The target is the FAD-binding FR-type domain of the probable dihydroorotate dehydrogenase B (NAD(+)) electron transfer subunit from Methanosarcina acetivorans.

Target sequence: MLPLNVTITQITEESPLVRTFFFDHRFEDMDPGQFVMVWVRGVDEVPMGLSRNNSITVQKVGEATSKLFELKEGDSFGLRGPFGKGFTL

Starting minibinder sequence: GLEELAEKIIKLYFAIQRLAQEAFRLKRKGTKKAKKKIKKVKKKFEKANDDLVKLVEENSEDVDKLLEKGKLHVFSSKEAAANFGSNYLEYIFR

The predicted pose of the binder on its target:
Amino acid sequence: MLPLNVTITQITEESPLVRTFFFDHRFEDMDPGQFVMVWVRGVDEVPMGLSRNNSITVQKVGEATSKLFELKEGDSFGLRGPFGKGFTL
Amino acid sequence: GLEELAEKIIKLYFAIQRLAQEAFRLKRKGTKKAKKKIKKVKKKFEKANDDLVKLVEENSEDVDKLLEKGKLHVFSSKEAAANFGSNYLEYIFR
Repeated sequence: MLPLNVTITQITEESPLVRTFFFDHRFEDMDPGQFVMVWVRGVDEVPMGLSRNNSITVQKVGEATSKLFELKEGDSFGLRGPFGKGFTL
Repeated sequence: GLEELAEKIIKLYFAIQRLAQEAFRLKRKGTKKAKKKIKKVKKKFEKANDDLVKLVEENSEDVDKLLEKGKLHVFSSKEAAANFGSNYLEYIFR
């Protein structure tokens, strides 16, 4: 699966250590509970849940998430996915 | 109350995510030590995931209220909460 380069369109501060990053791509066939591999320049990719079909919600806990927190609206990062299965009854 | 429930759910969500990220890093290392540590991480992950699923199921009505109020920003539905951990188990721990 080839990585997708996405641009941050909006950042919402949910708490001092938690932010939601909205980006300029929608995963149109996304199912609830799917995740992506997030890649920020200079850091190995990490798995993160999709909070919406166009957002990730990130807690600042390590190198990759700290690098994400350095990004601003208009900056870009890489995504691979979505991964996982959708809703089951 | 509702605020306490939301805090517990969000805390479990990020605990599960951190454990999946740790397992991914260890899997890439591939050493004997890393393989042993992945087993310990998986047990913690399964416990945290079981706790999250149970908490959402036992408090279904209150979770609906929290979702409606926008207080659970980490996912958009109870279905997402139920599937989140199992997807990591299939992809990261398999």

Nothing here was measured in an assay; all structures and effects on binding are a model's predictions.

The first variant combines F14Q, Q21V and N87T, and is a much poorer predicted binder than the start. Originally, the binder's Phe14 in helix 1 lies against target Val18, Thr57, Val58 and Gln59. Binder Gln21, also in helix 1, hydrogen-bonds to the target backbone at Pro47, and Asn87 in helix 3 does so at Gly33 and Lys85. Losing the ring or those bonds could be costly, but the variant cannot be reliably placed on the target, so its contacts are unknown.

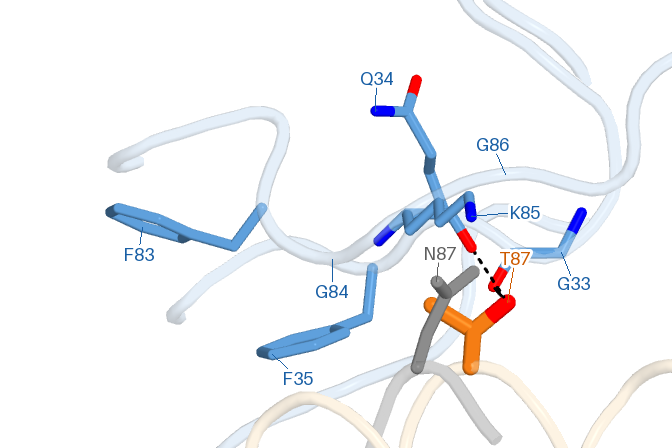
N87T near target Gly33, Phe35 and Lys85, with the old side chain gray, the new one orange and target residues blue. Each close-up shows one of several predicted models, with close polar atoms joined by dashes; the discussion ignores those that don't recur across predictions.

F84D, in helix 3, gives a poorer predicted binder. The old ring only grazes target Gly33 and Gly49, and the aspartate only Gly33. Yet binder Gln17 and Asn83 lose their hydrogen bonds to the target backbone, and binder Tyr88 leaves target Pro47. The ring may help seat its neighbors in a way a small, charged group cannot.

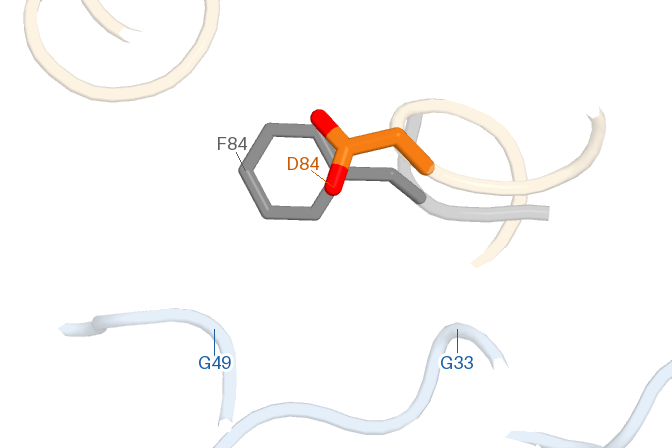
F84D beside target Gly33 and Gly49.

With F14S, Q21Y and N87E, the starting design becomes a far poorer predicted binder. Again no trustworthy complex emerges. Serine offers little to replace the ring at binder position 14, and glutamate cannot donate hydrogen bonds as binder Asn87 can, but the edits' effects cannot be separated.

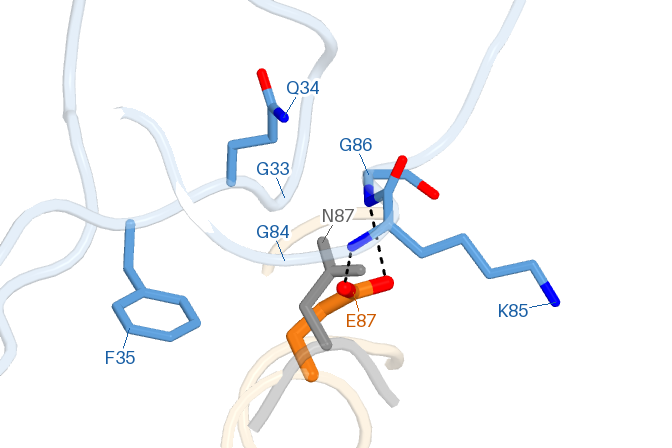
N87E near target Gly33, Phe35 and Lys85.

The variant F24Y is a much better predicted binder and becomes the running best. In helix 1, Tyr24 keeps the phenylalanine's packing against target Met37, Glu45 and Pro47 and adds a hydrogen bond to Glu45. The likely benefit is a polar partner for that glutamate at no cost to the ring's fit. Helix 3 contacts also shift: binder Phe84 settles onto target Gly33 and Gly49, while binder Asn87 and Tyr88 lose some packing.

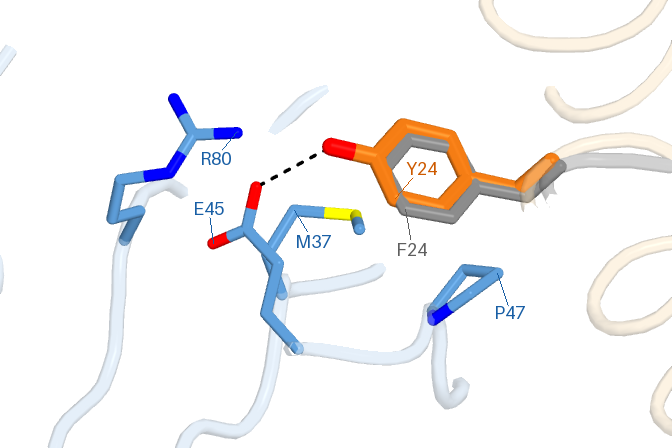
F24Y among target Met37, Glu45, Pro47 and Arg80.

Adding F14I, R18L and F84S makes a much poorer predicted binder. Binder Ile14 reaches target Val18 and Gln59 but no longer Thr57 or Val58. Binder Leu18 keeps contact with target Val61 but cannot make arginine's hydrogen bond to Gln59, and binder Ser84 gives up the packing on the target glycines. Thinner contact along both helices probably outweighs a new bond from binder Gln17 to the target Thr57 backbone.

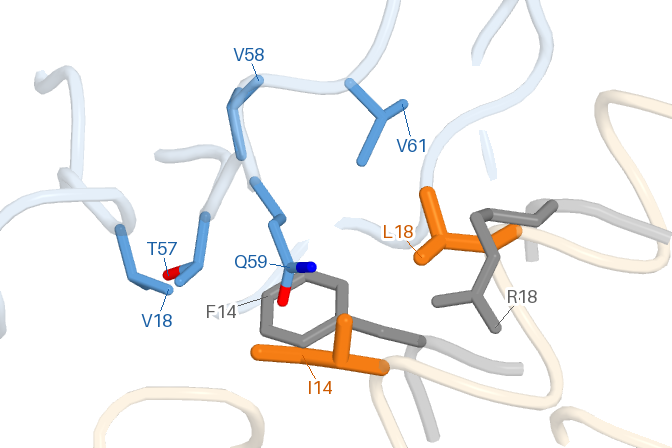
F14I and R18L with target Val18, Thr57, Val58, Gln59 and Val61.

R18N and H73P together yield a better predicted binder, and both are carried forward. Like arginine, binder Asn18 hydrogen-bonds to target Gln59 and touches Val61. In the binder's loop, Pro73 retains histidine's packing on target Glu14 and its backbone hydrogen bond to Thr57. These unchanged contacts do not explain the gain, though a shorter side chain or a stiffer loop might lose less freedom on binding.

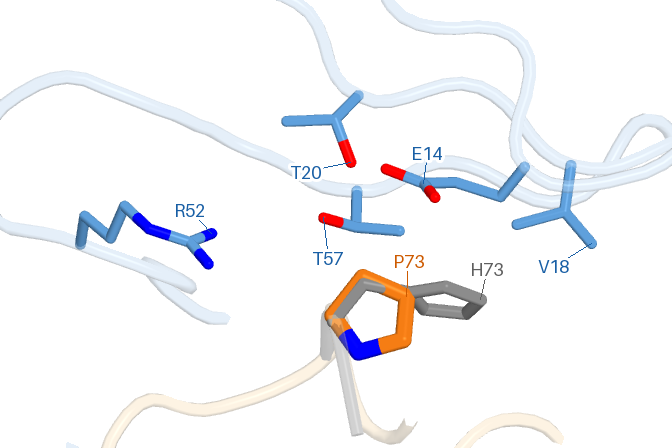
H73P near target Glu14, Arg52 and Thr57.

The variant carrying Q21H, A80F and N83W is a far poorer predicted binder than the running best. Binder Phe80 extends alanine's contact with target Pro32 to Gly33, Gly49 and Leu50. However, binder His21 and Trp83, while still touching the target, lose the hydrogen bonds to its backbone at Pro47 and Pro32, respectively. Added bulk seems a poor trade for well-placed amides.

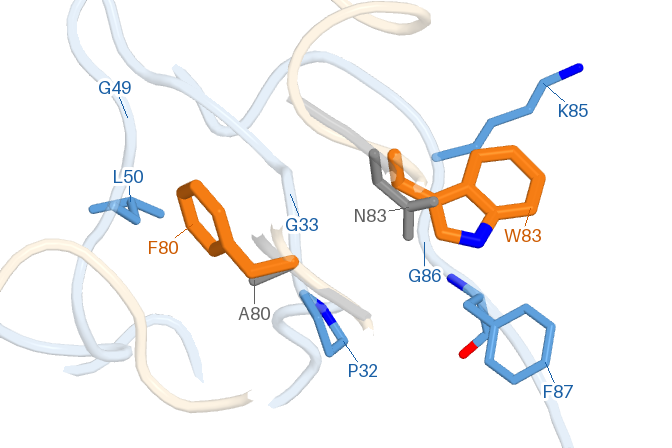
N83W and A80F with target Pro32, Gly33, Leu50 and Phe87.

F14R, R25I and P73L produce a much poorer predicted binder. No dependable pose is available. Binder Arg25 had no lasting target contact, so suspicion falls more on the charge replacing the packed Phe14 ring, or on the loss of the loop proline.

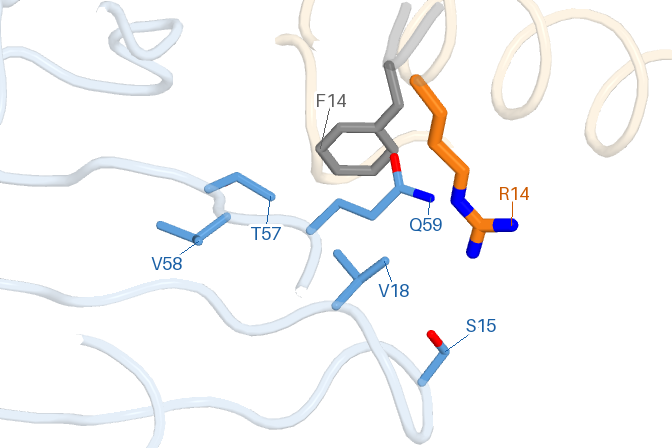
F14R near target Val18, Thr57, Val58 and Gln59.

After E90F, in helix 3, predicted binding is about the same, and the edit is not kept. Binder Glu90 forms a salt bridge with target Lys85, whereas phenylalanine finds no steady partner. That bridge appears to contribute little.

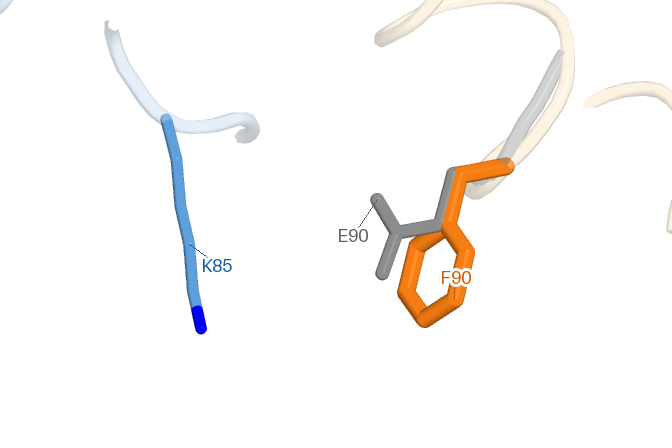
E90F beside target Lys85.

N18H is neither a better nor a poorer predicted binder, so Asn18 stays. The histidine rests against target Gln59 and Val61 without asparagine's hydrogen bond, suggesting that packing can stand in for it.

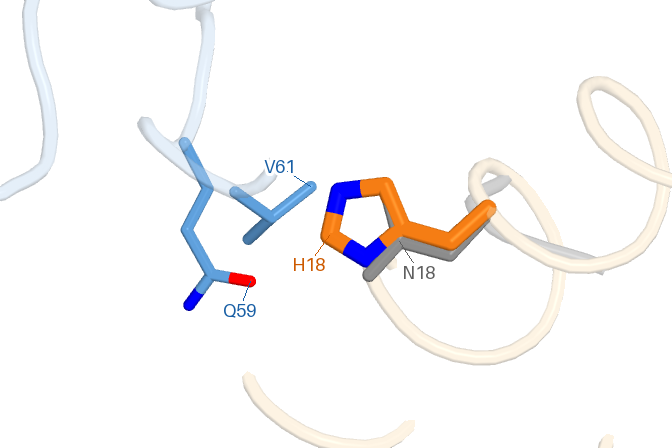
N18H with target Gln59 and Val61.

Combining Q17M, F75V and S76D leaves predicted binding essentially unchanged, and the running best stands. In helix 1, binder Met17 still touches target Met48 but lacks glutamine's bond to the Gly49 backbone. In the binder's loop, position 75 only brushes target Ser51 either way, while Asp76 keeps a backbone bond with Ser51 and adds contact with target Arg52. New hydrogen bonds from binder Pro73 and Asn83 may help offset the loss.

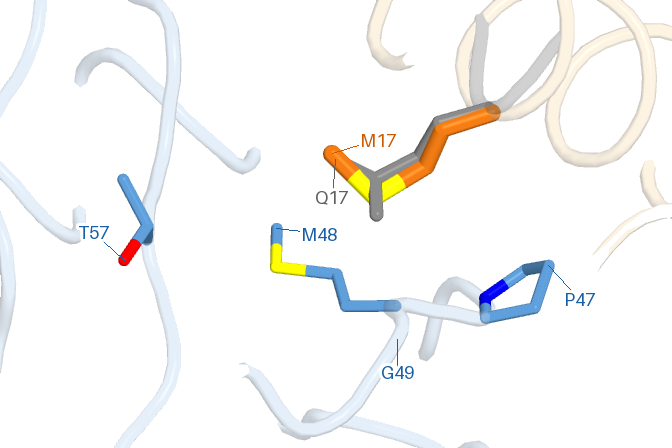
Q17M near target Pro47, Met48, Gly49 and Thr57.

A variant with N18G, P73K and Y88F is a poorer predicted binder. Binder Gly18 loses touch with target Gln59 and Val61, and the backbone bond of binder residue 73 switches from target Thr57 to Arg52. Binder Phe88 keeps target Phe35 and gains Pro47, but has no hydroxyl to bond with the Gly49 backbone. Any of these changes could contribute, as could glycine's tendency to loosen a helix.

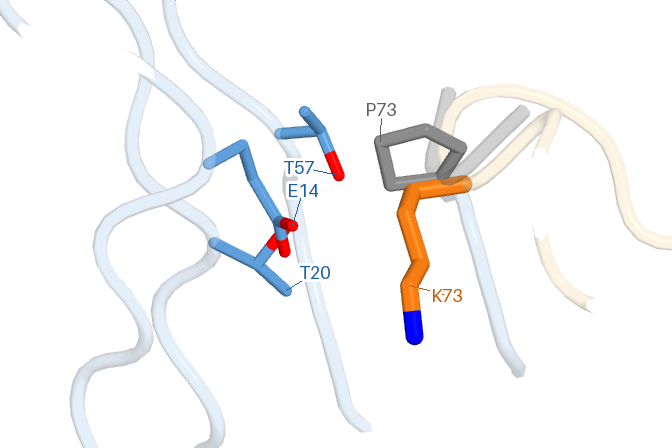
P73K beside target Glu14, Thr20 and Thr57.

Q17E, R28K and S86K give a better predicted binder, which becomes the running best. Binder Glu17 keeps glutamine's contacts with target Met48 and Gly49, while binder Lys28 loses arginine's salt bridge to target Asp44. In helix 3, Lys86 reaches target Phe87, where serine had no steady contact, and binder Asn87 now touches that ring too. Lysine's long hydrocarbon stem suits an aromatic surface and may explain the gain, but no variant isolates it.

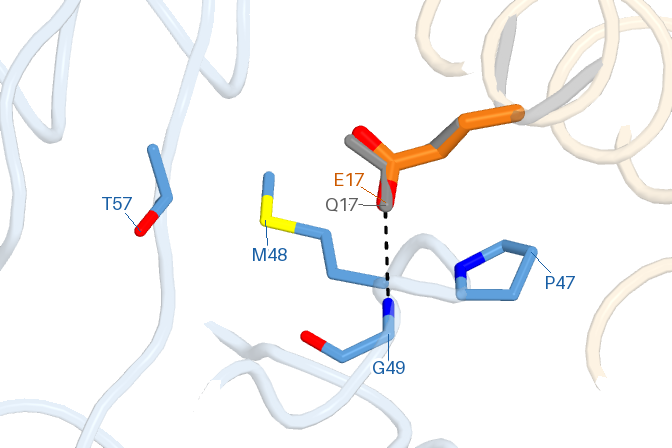
Q17E near target Pro47, Met48, Gly49 and Thr57.

Pairing E17N with A20K results in a far poorer predicted binder. Its position on the target is too uncertain to assign contacts. Binder Asn17 may be too short to reach target Met48 and Gly49, and lysine may not fit where binder Ala20 sat just at the edge of target Pro47.

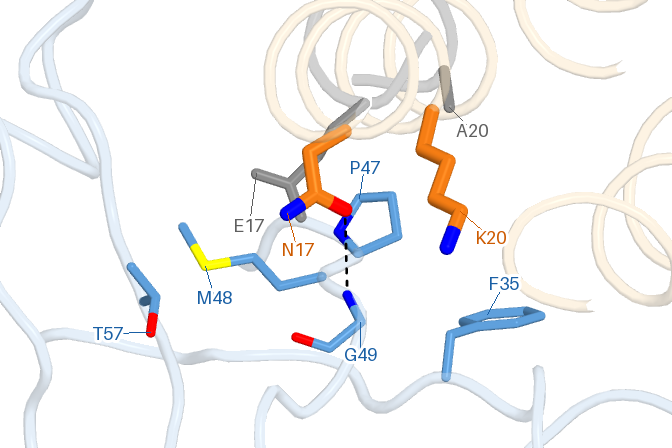
E17N and A20K with target Phe35, Pro47, Met48 and Gly49.

With Y24R and Y91A, the design is a poorer predicted binder. Binder Arg24 gains salt bridges to target Asp44 and Glu45, but loses the ring's packing on Glu45 and comes close to the like charge of target Arg80. In helix 3, Ala91 keeps target Phe35 but loses target Gly84, and binder Phe84 and Asn87 also lose packing. Repulsion, reduced packing or both may outweigh the new bridges.

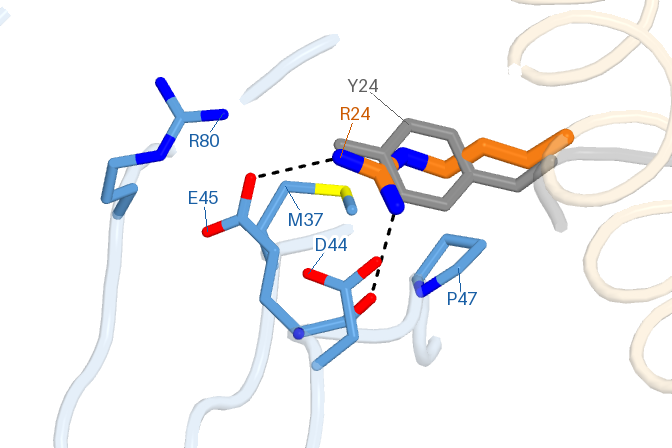
Y24R among target Met37, Asp44, Glu45, Pro47 and Arg80.

Y13G, E17Q and F84I make a much poorer predicted binder. Binder Tyr13 only skimmed target Gly49, but glycine there may destabilize helix 1. Binder Gln17 lacks the bond to target Gly49, binder Ile84 trades target Gly49 for Phe35, and the salt bridge to target Lys85 disappears. Since Gln17 served in earlier running bests, the other edits are the likelier causes.

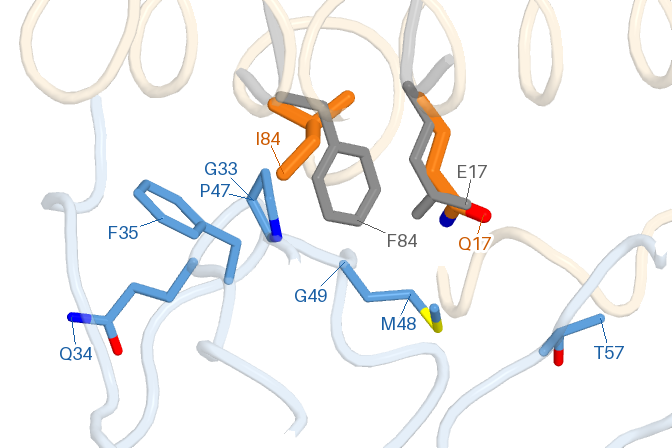
F84I and E17Q with target Gly33, Phe35, Met48 and Gly49.

K28H gives a comparable predicted binder and is not kept. Binder Lys28 hardly reaches target Asp44, and histidine makes no steady contact, consistent with this end of helix 1 adding little.

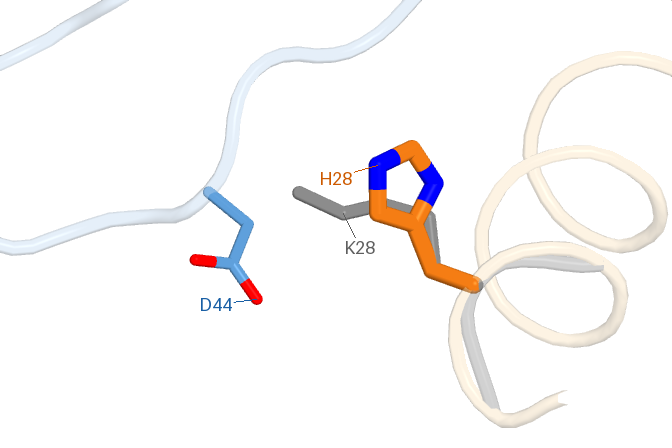
K28H beside target Asp44.

The overall best design carries Q17E, R18N, F24Y, R28K, H73P and S86K. It is a much better predicted binder than the start, with a confidently modelled interface.

Final sequence: GLEELAEKIIKLYFAIENLAQEAYRLKKKGTKKAKKKIKKVKKKFEKANDDLVKLVEENSEDVDKLLEKGKLPVFSSKEAAANFGKNYLEYIFR

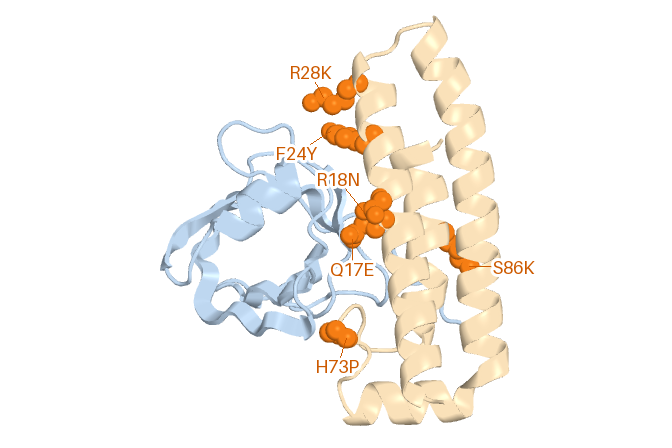
The final complex, with the target pale blue, the binder pale orange and side chains that differ from the start as orange spheres.

The predictions favor a binder that combines aromatic packing with hydrogen bonds to the target's backbone. In helix 1, the clearest preference is Tyr24, whose ring covers target Met37 and Pro47 while its hydroxyl meets Glu45. In helix 3, Phe84 is favored over aspartate against target Gly33 and Gly49.

Evidence from combined edits is less direct. It favors keeping the binder's rings at Phe14, Tyr88 and Tyr91, and its backbone-binding amides at Gln21, Asn83 and Asn87. It also supports binder Glu17, Pro73, a side chain at position 18 that reaches target Gln59 and Val61, and Lys86 against target Phe87. Salt bridges from binder positions 28 and 90 appear dispensable. The predictions discourage shrinking the interface rings, exchanging those amides for bulk, putting glycine in helix 1, and placing a positive charge near target Arg80.